# Designing a minibinder against methylmalonyl-CoA epimerase

The surface this binder covered on methylmalonyl-CoA epimerase, an enzyme from Bacillota, was a patchwork of loops, strands and helices. Nonpolar side chains lay beside exposed backbone, with lysines and acidic residues scattered around them. The binder was a 74-residue protein with four helices. All structures and effects on binding described here came from computer predictions, and none was measured.

Target sequence: MFKVLGVDHIGIAVNDLDEVGKFWTEQIGIPCTGKEVVAEQKVETSFNPTPNGSEIELLAATDPTSPIAKFIEKNGGRGGIQHIALRVDNIENAIADLMAKGVKMIDEKPRYGAGGARIAFLHPKATHGVLLEICEHEDR

Starting binder sequence: GDEEDLAELERNPPIMDTIVSILIQQLKERGITEPTEENFKQMALEKGWYGERAAERFGRTAHRIYMERVRAAR

Modelled complex:
């Protein structure tokens, strides 16, 4: 058994990390607290935490082979919500419980994502077309 | 069924590309750095996503996406 602790973040594909980041920081009021290149995923991520702890996570492609570049291409050249992440109390228990319930997983064991979180994605058939991540944070 | 489920996924390239990216990393962790159609097929079977025929088609599609990335990366 596992508990969902909340929405951890919403991942938003963007064409230009600085331009879109400026909107979130200056007009919405959610400042960027850091950026990270995740080379193996070919993504640069900006972290924009809200006051209640959930994050807006902006995702820019580092090259044309990035899944983010493919997302934007399919979306008519526009950005958009790419995935939603739920924070869980124990990711191993969450994966095991979901699989026991017949939920198809992309990741059967955790892997590391941006910010050092341990993550796993559910197969979109189980989520009715949403790219859904579960994650666990040990140091936050 | 499986064939319709796979066709729906194939009509969603951003999600399909994300899945392939994850599988490439998982195969790399197993020491497979140049995955084949068969490698992708076996991943889908192992994960219980599809039966044999749909998994084979998935393997071809996933491998094609992988090869497009290899060519683009140069």
């Amino acid at each position: 058994m596992f508990k969902v602790l909340g929405v951890d973040h919403i991942g938003i594909a963007v064409n230009d990390l600085d331009e879109v980041g400026k909107f979130w920081t200056e007009q919405i009021g959610i400042p960027c607290t850091g950026k990270e290149v995740v080379a193996e995923q070919k993504v640069e991520t900006s972290f924009n935490p809200t006051p209640n702890g959930s994050e807006i996570e902006l995702l820019a492609a580092t090259d044309p082979t990035s899944p983010i570049a493919k997302f934007i291409e399919k979306n008519g050249g526009r950005g958009g919500i790419q995935h939603i992440a739920l924070r869980v109390d124990n990711i191993e228990n969450a994966i095991a419980d979901l699989m026991a319930k017949g939920v198809k997983m992309i990741d059967e064991k955790p892997r590391y994502g941006a910010g050092g979180a341990r993550i796993a994605f559910l197969h979109p058939k189980a989520t009715h077309g949403v790219l859904l991540e579960i994650c666990e944070h040990e140091d936050r | 069924g499986d064939e319709e489920d796979l066709a729906e996924l194939e009509r969603n390239p951003p999600i399909m590309d994300t899945i392939v990216s994850i599988l490439i990393q998982q195969l790399k962790e197993r020491g497979i750095t140049e995955p084949t159609e068969e490698n992708f097929k076996q991943m889908a079977l192992e994960k219980g996503w599809y039966g044999e025929r749909a998994a084979e088609r998935f393997g071809r599609t996933a491998h094609r996406i992988y090869m497009e990335r290899v060519r683009a990366a140069r």

In the starting model, the binder's second helix laid Thr18, Ile19 and Ile22 across a patch that included the target's Ile106, Phe121, Pro124 and Leu131. Binder residues Gln26, Lys47, Gly48 and Trp49 hydrogen-bonded to the target loop running from Lys104 to Glu108. This design was the first running best.

1. For the variant with Ile24 to Ala, Asn39 to Asp and Arg69 to Ala, predicted affinity fell relative to the running best. Of these binder residues, only Arg69 had steadily touched the target, at Thr65. The variant could not be placed reliably, so the cause was unclear, though trimming Ile24 may have loosened the binder's own fold.

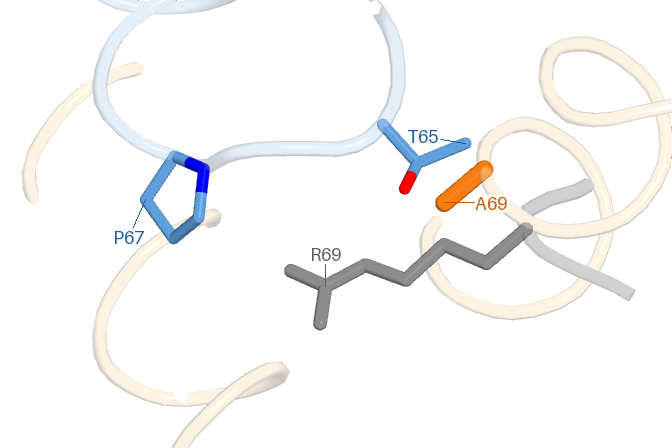
Binder Arg69 to Ala near target Thr65 and Pro67, with the old side chain gray, the new one orange and target residues blue. Only one of the repeated predictions is pictured each time, with dashes for its possible hydrogen bonds; the text follows the consensus of the predictions, so the two can differ.

2. With Ile15 to Arg, Ile22 to Val, Gly48 to Asn and Tyr50 to Trp in place, predicted binding was far weaker. Ile15 had rested on target Pro124, Ile22 had packed against target Ile106, Arg111 and Phe121, and the Gly48 backbone had bonded to target Lys104. No dependable complex emerged. Adding charge and removing bulk at nonpolar contacts could both have hurt.

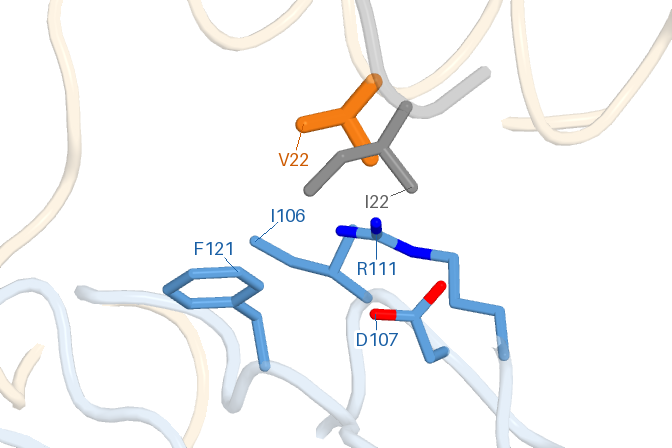
Ile22 to Val, overlaid on the earlier design's pose, with target Ile106, Asp107, Arg111 and Phe121.

3. When the binder took on Asp5 to Glu, Leu9 to Phe, Asp17 to Tyr and Arg69 to Ala, its modelled engagement was preserved. Glu5 kept the salt bridge to target Lys125, Phe9 settled on target His123 and Pro124, and Tyr17 reached target Lys74 as well as Lys70. Ala69 only grazed target Thr65, and Ile22 lost target Arg111. Gains and losses may have cancelled, and the mutations were not kept.

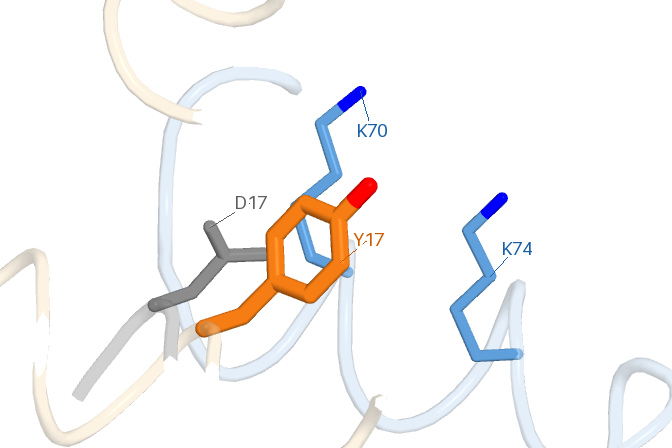
Asp17 to Tyr beside target Lys70 and Lys74.

4. The computed effect of Ile15 to Arg with Arg69 to Glu was strongly detrimental. The binder no longer had a clear position on the target. Arg15 had now appeared in two large losses, suggesting that a long, charged side chain fitted poorly by target Pro124, although the charge reversal at binder position 69 could also have contributed.

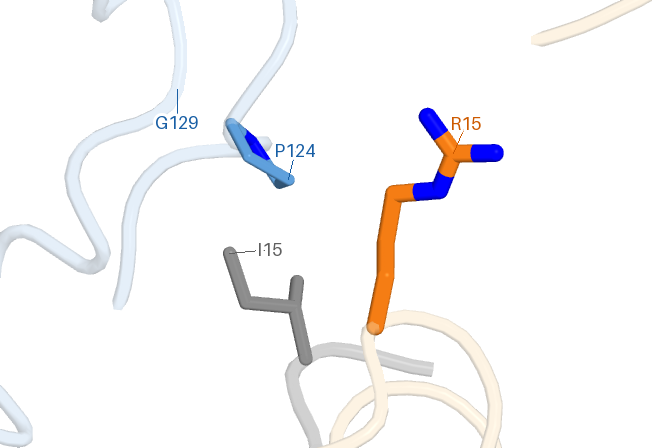
Ile15 to Arg, overlaid on the earlier design's pose, with target Pro124 and Gly129.

5. Gly1 to Ser with Thr61 to Arg did not appreciably move predicted binding. One site was at the start of the binder chain and the other in its fourth helix, and neither made lasting contact with the target before or after. The starting design remained the running best.

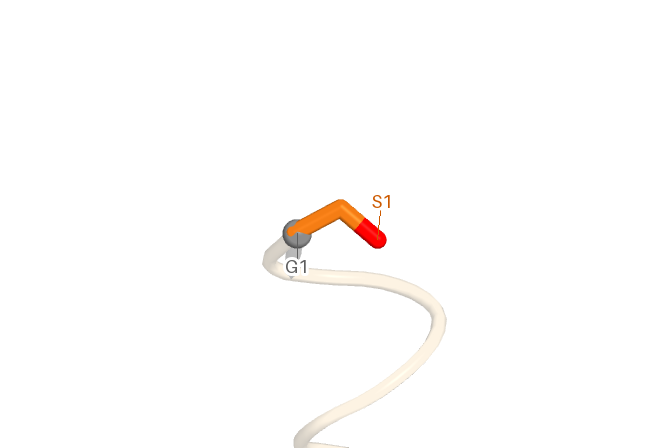
Gly1 to Ser, with no target residue near enough to draw.

6. Carrying Thr18 to Trp and Ile19 to Asn, the binder was predicted to bind less readily. Thr18 had lain against target Leu131, and Ile19 against target Ile106 and Pro124. The new arrangement was uncertain, but tryptophan may have been too bulky, and asparagine would have brought a polar amide to a greasy surface.

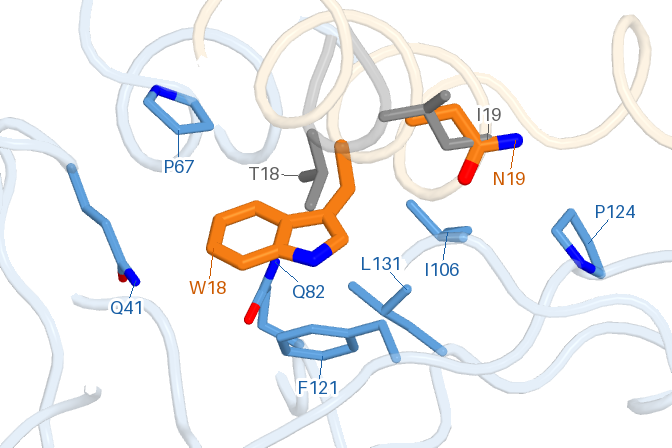
Thr18 to Trp and Ile19 to Asn among target residues including Gln82, Ile106, Pro124 and Leu131.

7. For the variant with Ile19 to Leu, Ile22 to Val and Ala73 to Tyr, predicted affinity fell sharply. No trustworthy placement was found. Both isoleucines had packed around target Ile106, and although their replacements look mild, leucine moves a branch and valine removes a carbon. Shape may matter greatly here, but the larger Tyr73, at a site that had skimmed target Thr65, could not be ruled out.

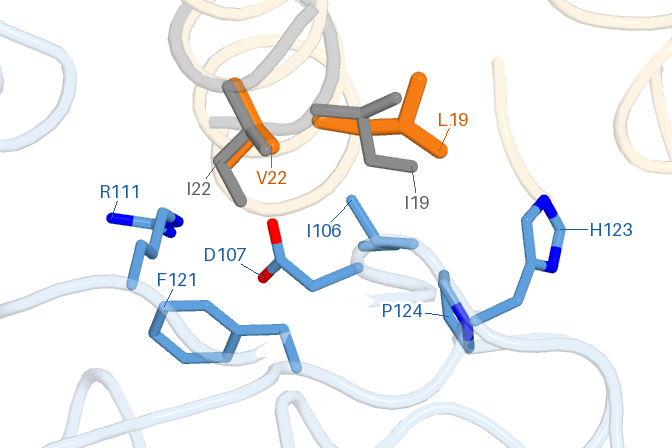
Ile22 to Val and Ile19 to Leu near target Ile106, Arg111, Phe121 and Pro124.

8. With Arg11 to Trp and Lys47 to Leu in place, predicted binding was about the same as for the running best. Trp11 gained a backbone hydrogen bond to target Lys74. Leu47 still leaned on target Glu108 but gave up the salt bridge to it, along with the hydrogen bond to the target's Ile106 backbone. Either those polar links were dispensable or the new bond offset them. Neither mutation was carried forward.

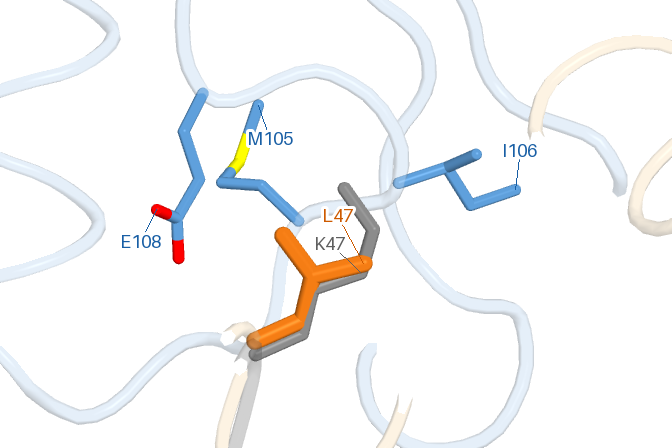
Lys47 to Leu beside target Met105, Ile106 and Glu108.

9. When the binder took on Glu8 to Asp, Pro13 to Arg, Arg69 to Met and Ala73 to Gly, its expected engagement was impaired. Pro13 had touched target Lys74 and Arg69 target Thr65, but the new contacts could not be read reliably. Arginine in place of proline may have slackened the binder loop while setting a positive charge beside a lysine, and glycine tends to destabilize helices.

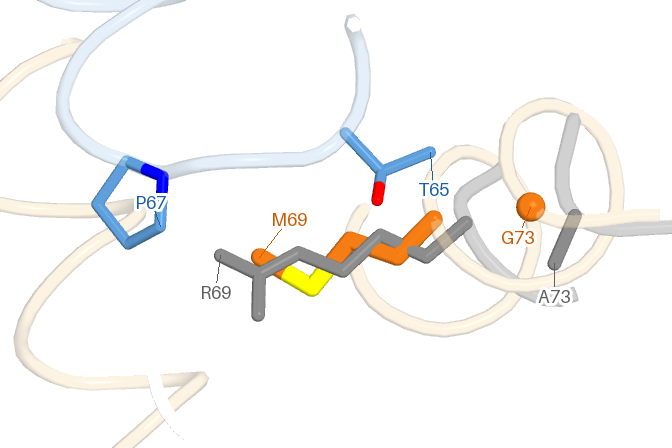
Arg69 to Met and Ala73 to Gly, overlaid on the earlier design's pose, with target Thr65 and Pro67.

10. The predicted effect of Ile19 to Val with Glu56 to Arg was favorable, and this variant became the running best. Val19 stayed on target Pro124 but eased off Ile106, while position 56 remained clear of the target. Elsewhere, binder Asp17 gained a salt bridge to target Lys74, Pro14 met target Asn75 and Ser21 met target Pro67, as Ile22 lost target Arg111. The binder may have reseated a little, since contacts at the mutated sites did not explain the gain.

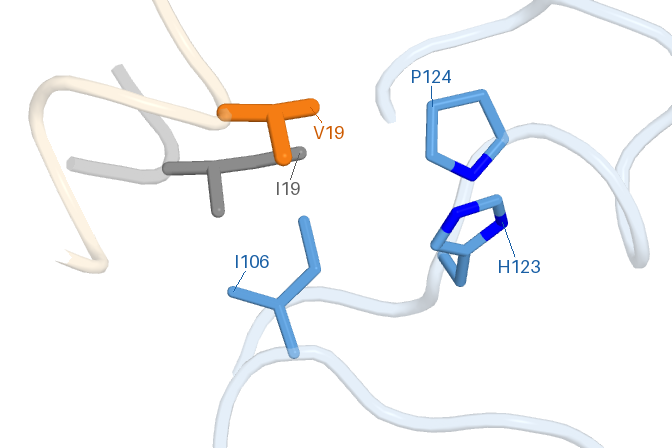
Ile19 to Val with target Ile106, His123 and Pro124.

11. Asn12 to Phe, Ile15 to Phe and Gln25 to Glu together improved predicted binding greatly, and all were carried forward. In the loop before the binder's second helix, Phe15 spanned target Phe71, Pro124 and Leu131, where isoleucine had reached only Pro124. Phe12 lay against target Lys74, and Glu25 touched target Glu40. Binder Ser21 also gained a hydrogen bond to target Gln41 and Ile22 regained target Arg111, although Pro14 left target Lys74 and Asn75. A flat ring filling out the nonpolar patch is an appealing explanation, but no mutation was tested alone.

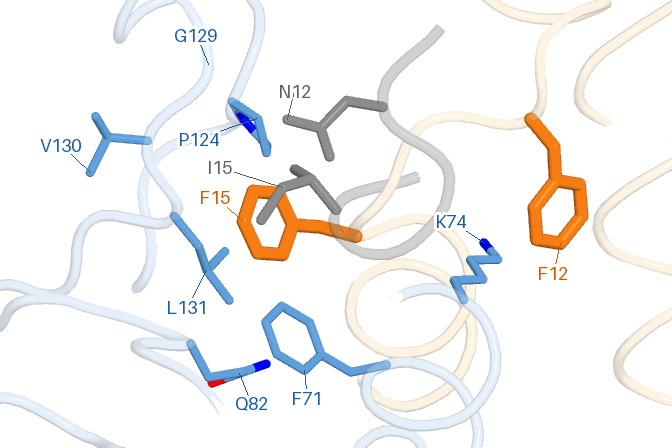
Ile15 to Phe and Asn12 to Phe near target Phe71, Lys74, Pro124 and Leu131.

12. Given Asp5 to Glu, Ser21 to Glu, Trp49 to Phe and Arg69 to Val, the binder was predicted to bind far less readily. The model offered no convincing complex. Trp49 had packed against target Ile106 and His123 while hydrogen-bonding to the Met105 backbone, and phenylalanine lacks the ring NH for such a bond. Glu21 may also have been too long for the spot where serine had bonded to target Gln41.

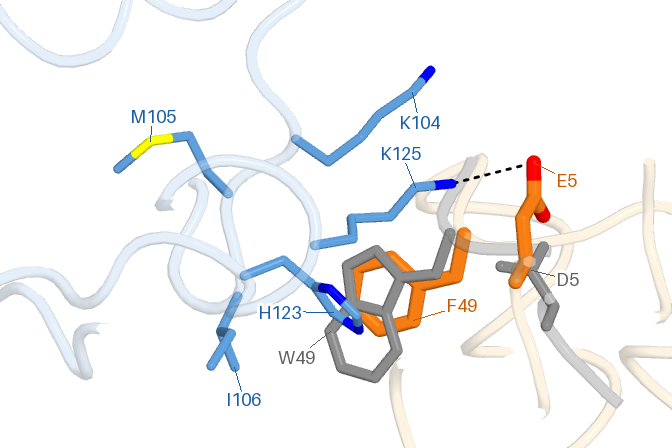
Trp49 to Phe and Asp5 to Glu near target Met105, Ile106, His123 and Lys125.

13. For the variant with Asp5 to Glu, Phe12 to Asn, Asp17 to Tyr and Arg69 to Glu, computed affinity dropped steeply. Glu69 formed a salt bridge with target Lys42, replacing a pairing of like charges. However, Asn12 scarcely reached target Lys74, and Tyr17 lost the salt bridge to that lysine. Binder Phe15 also slipped off target Phe71, and Thr18 lost its hydrogen bond to target Gln82. The new charge pair apparently could not make up for these losses.

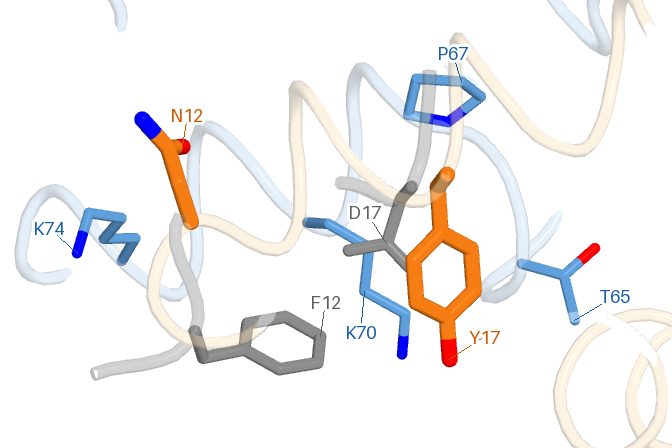
Asp17 to Tyr and Phe12 to Asn with target Thr65, Pro67, Lys70 and Lys74.

14. With Gly1 to Ser, Phe12 to Tyr, Val19 to Ile and Ala54 to Pro in place, predicted binding was stronger, making this the running best. Tyr12 kept a ring against target Lys74. The restored Ile19 packed against target Ile106, His123 and Pro124, a surface that valine had by then only brushed, and binder Glu68 gained a salt bridge to target Lys70. Ser1 and Pro54 made no steady contact. Fuller packing plausibly helped, though variant 10 suggested that the best size at position 19 depended on its surroundings.

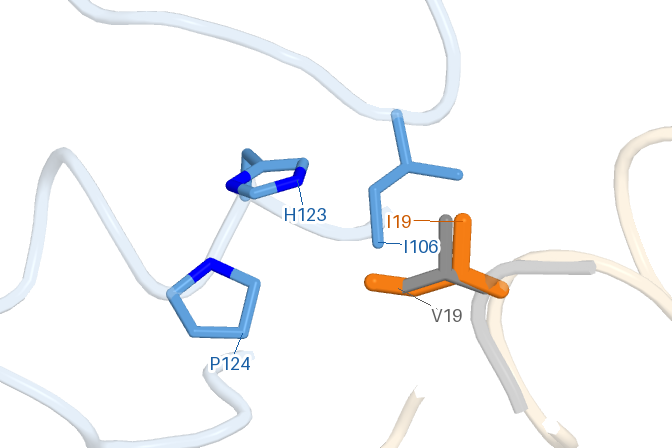
Val19 to Ile with target Ile106, His123 and Pro124.

15. When the binder took on Asp5 to Trp, Ile22 to Gln and Gly48 to Glu, its predicted engagement was severely impaired. Its placement was unresolved, but each mutation altered an existing contact. Tryptophan could not keep the salt bridge to target Lys125, glutamine brought polarity toward target Ile106 and Phe121, and glutamate may have strained the binder loop that bonded to target Lys104.

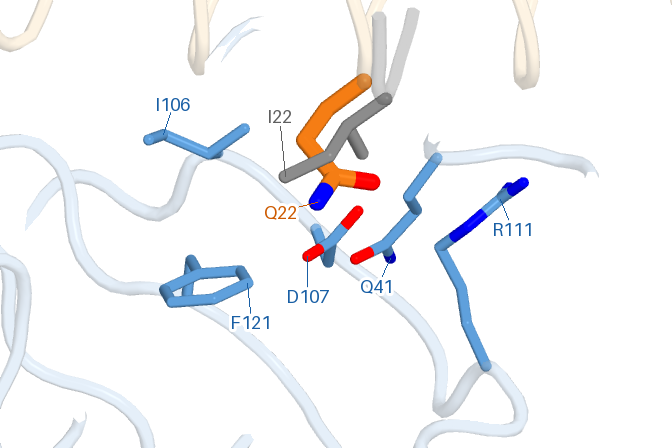
Ile22 to Gln with target Gln41, Ile106, Asp107, Arg111 and Phe121.

16. The modelled effect of Phe15 to Tyr, Ile19 to Tyr and Ile22 to Glu was highly detrimental. The original residues had covered the target's nonpolar patch from Phe71 to Ile106, and without them no reliable binding mode appeared. Burying hydroxyls and a carboxylate is costly without polar partners, and a ring at position 19 may simply not have fitted.

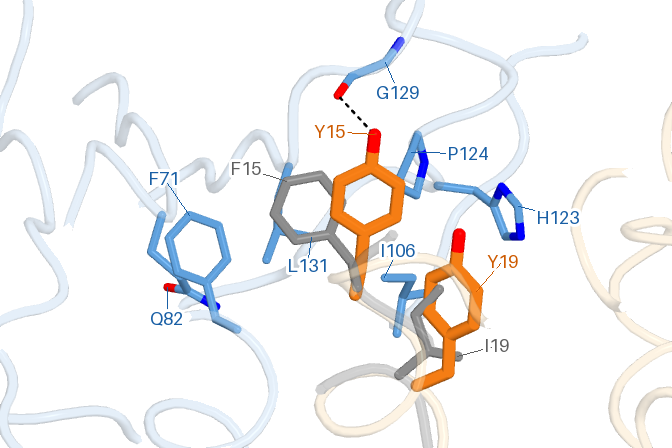
Phe15 to Tyr and Ile19 to Tyr near target Phe71, Ile106, Pro124 and Leu131.

17. Bearing Trp49 to Leu and Tyr50 to Thr, the binder was expected to bind much less readily. Its position on the target was again uncertain. Leucine offered neither tryptophan's broad face for target Ile106 and His123 nor its hydrogen bond donor for the Met105 backbone, echoing variant 12. Tyr50 had only lightly touched the target, but it may have supported the binder's loop.

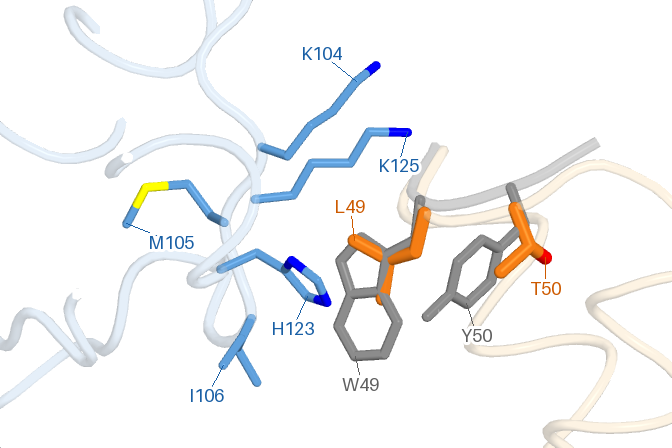
Trp49 to Leu and Tyr50 to Thr near target Met105, Ile106, His123 and Lys125.

The best design overall was variant 14, predicted to bind far better than the start. It carried Gly1 to Ser, Asn12 to Tyr, Ile15 to Phe, Gln25 to Glu, Ala54 to Pro and Glu56 to Arg, with position 19 back at isoleucine.

Final binder sequence: SDEEDLAELERYPPFMDTIVSILIEQLKERGITEPTEENFKQMALEKGWYGERPARRFGRTAHRIYMERVRAAR

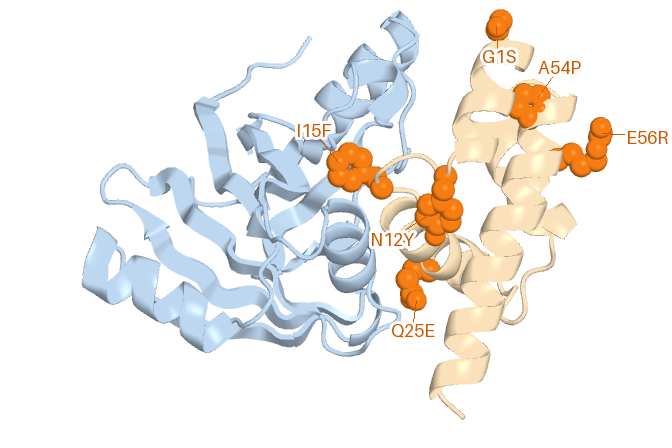
The final complex, with the target pale blue, the binder pale orange and side chains that differ from the start as orange spheres.

So what does this target want from a binder? Because mutations always came in groups, the preference at each position is an inference. The predictions favored a closely fitted nonpolar center: Phe15 against target Phe71, Pro124 and Leu131, isoleucine or valine at 19 by target Pro124, and Ile22 against target Ile106, Arg111 and Phe121. Beside that center, the best designs kept Gln26, Gly48 and Trp49 hydrogen-bonded to the target's loop from Lys104 to Asp107.

Around the edge, the predictions favored an aromatic ring at binder position 12 against target Lys74, an acid at 5 for target Lys125, and small polar residues at 18 and 21 for target Gln82 and Gln41. They disfavored variants with arginine at 15, polar or bulky residues at 19, or glutamate at 69. Every replacement tried for Ile22, Gly48 or Trp49, however conservative, came with a large predicted loss.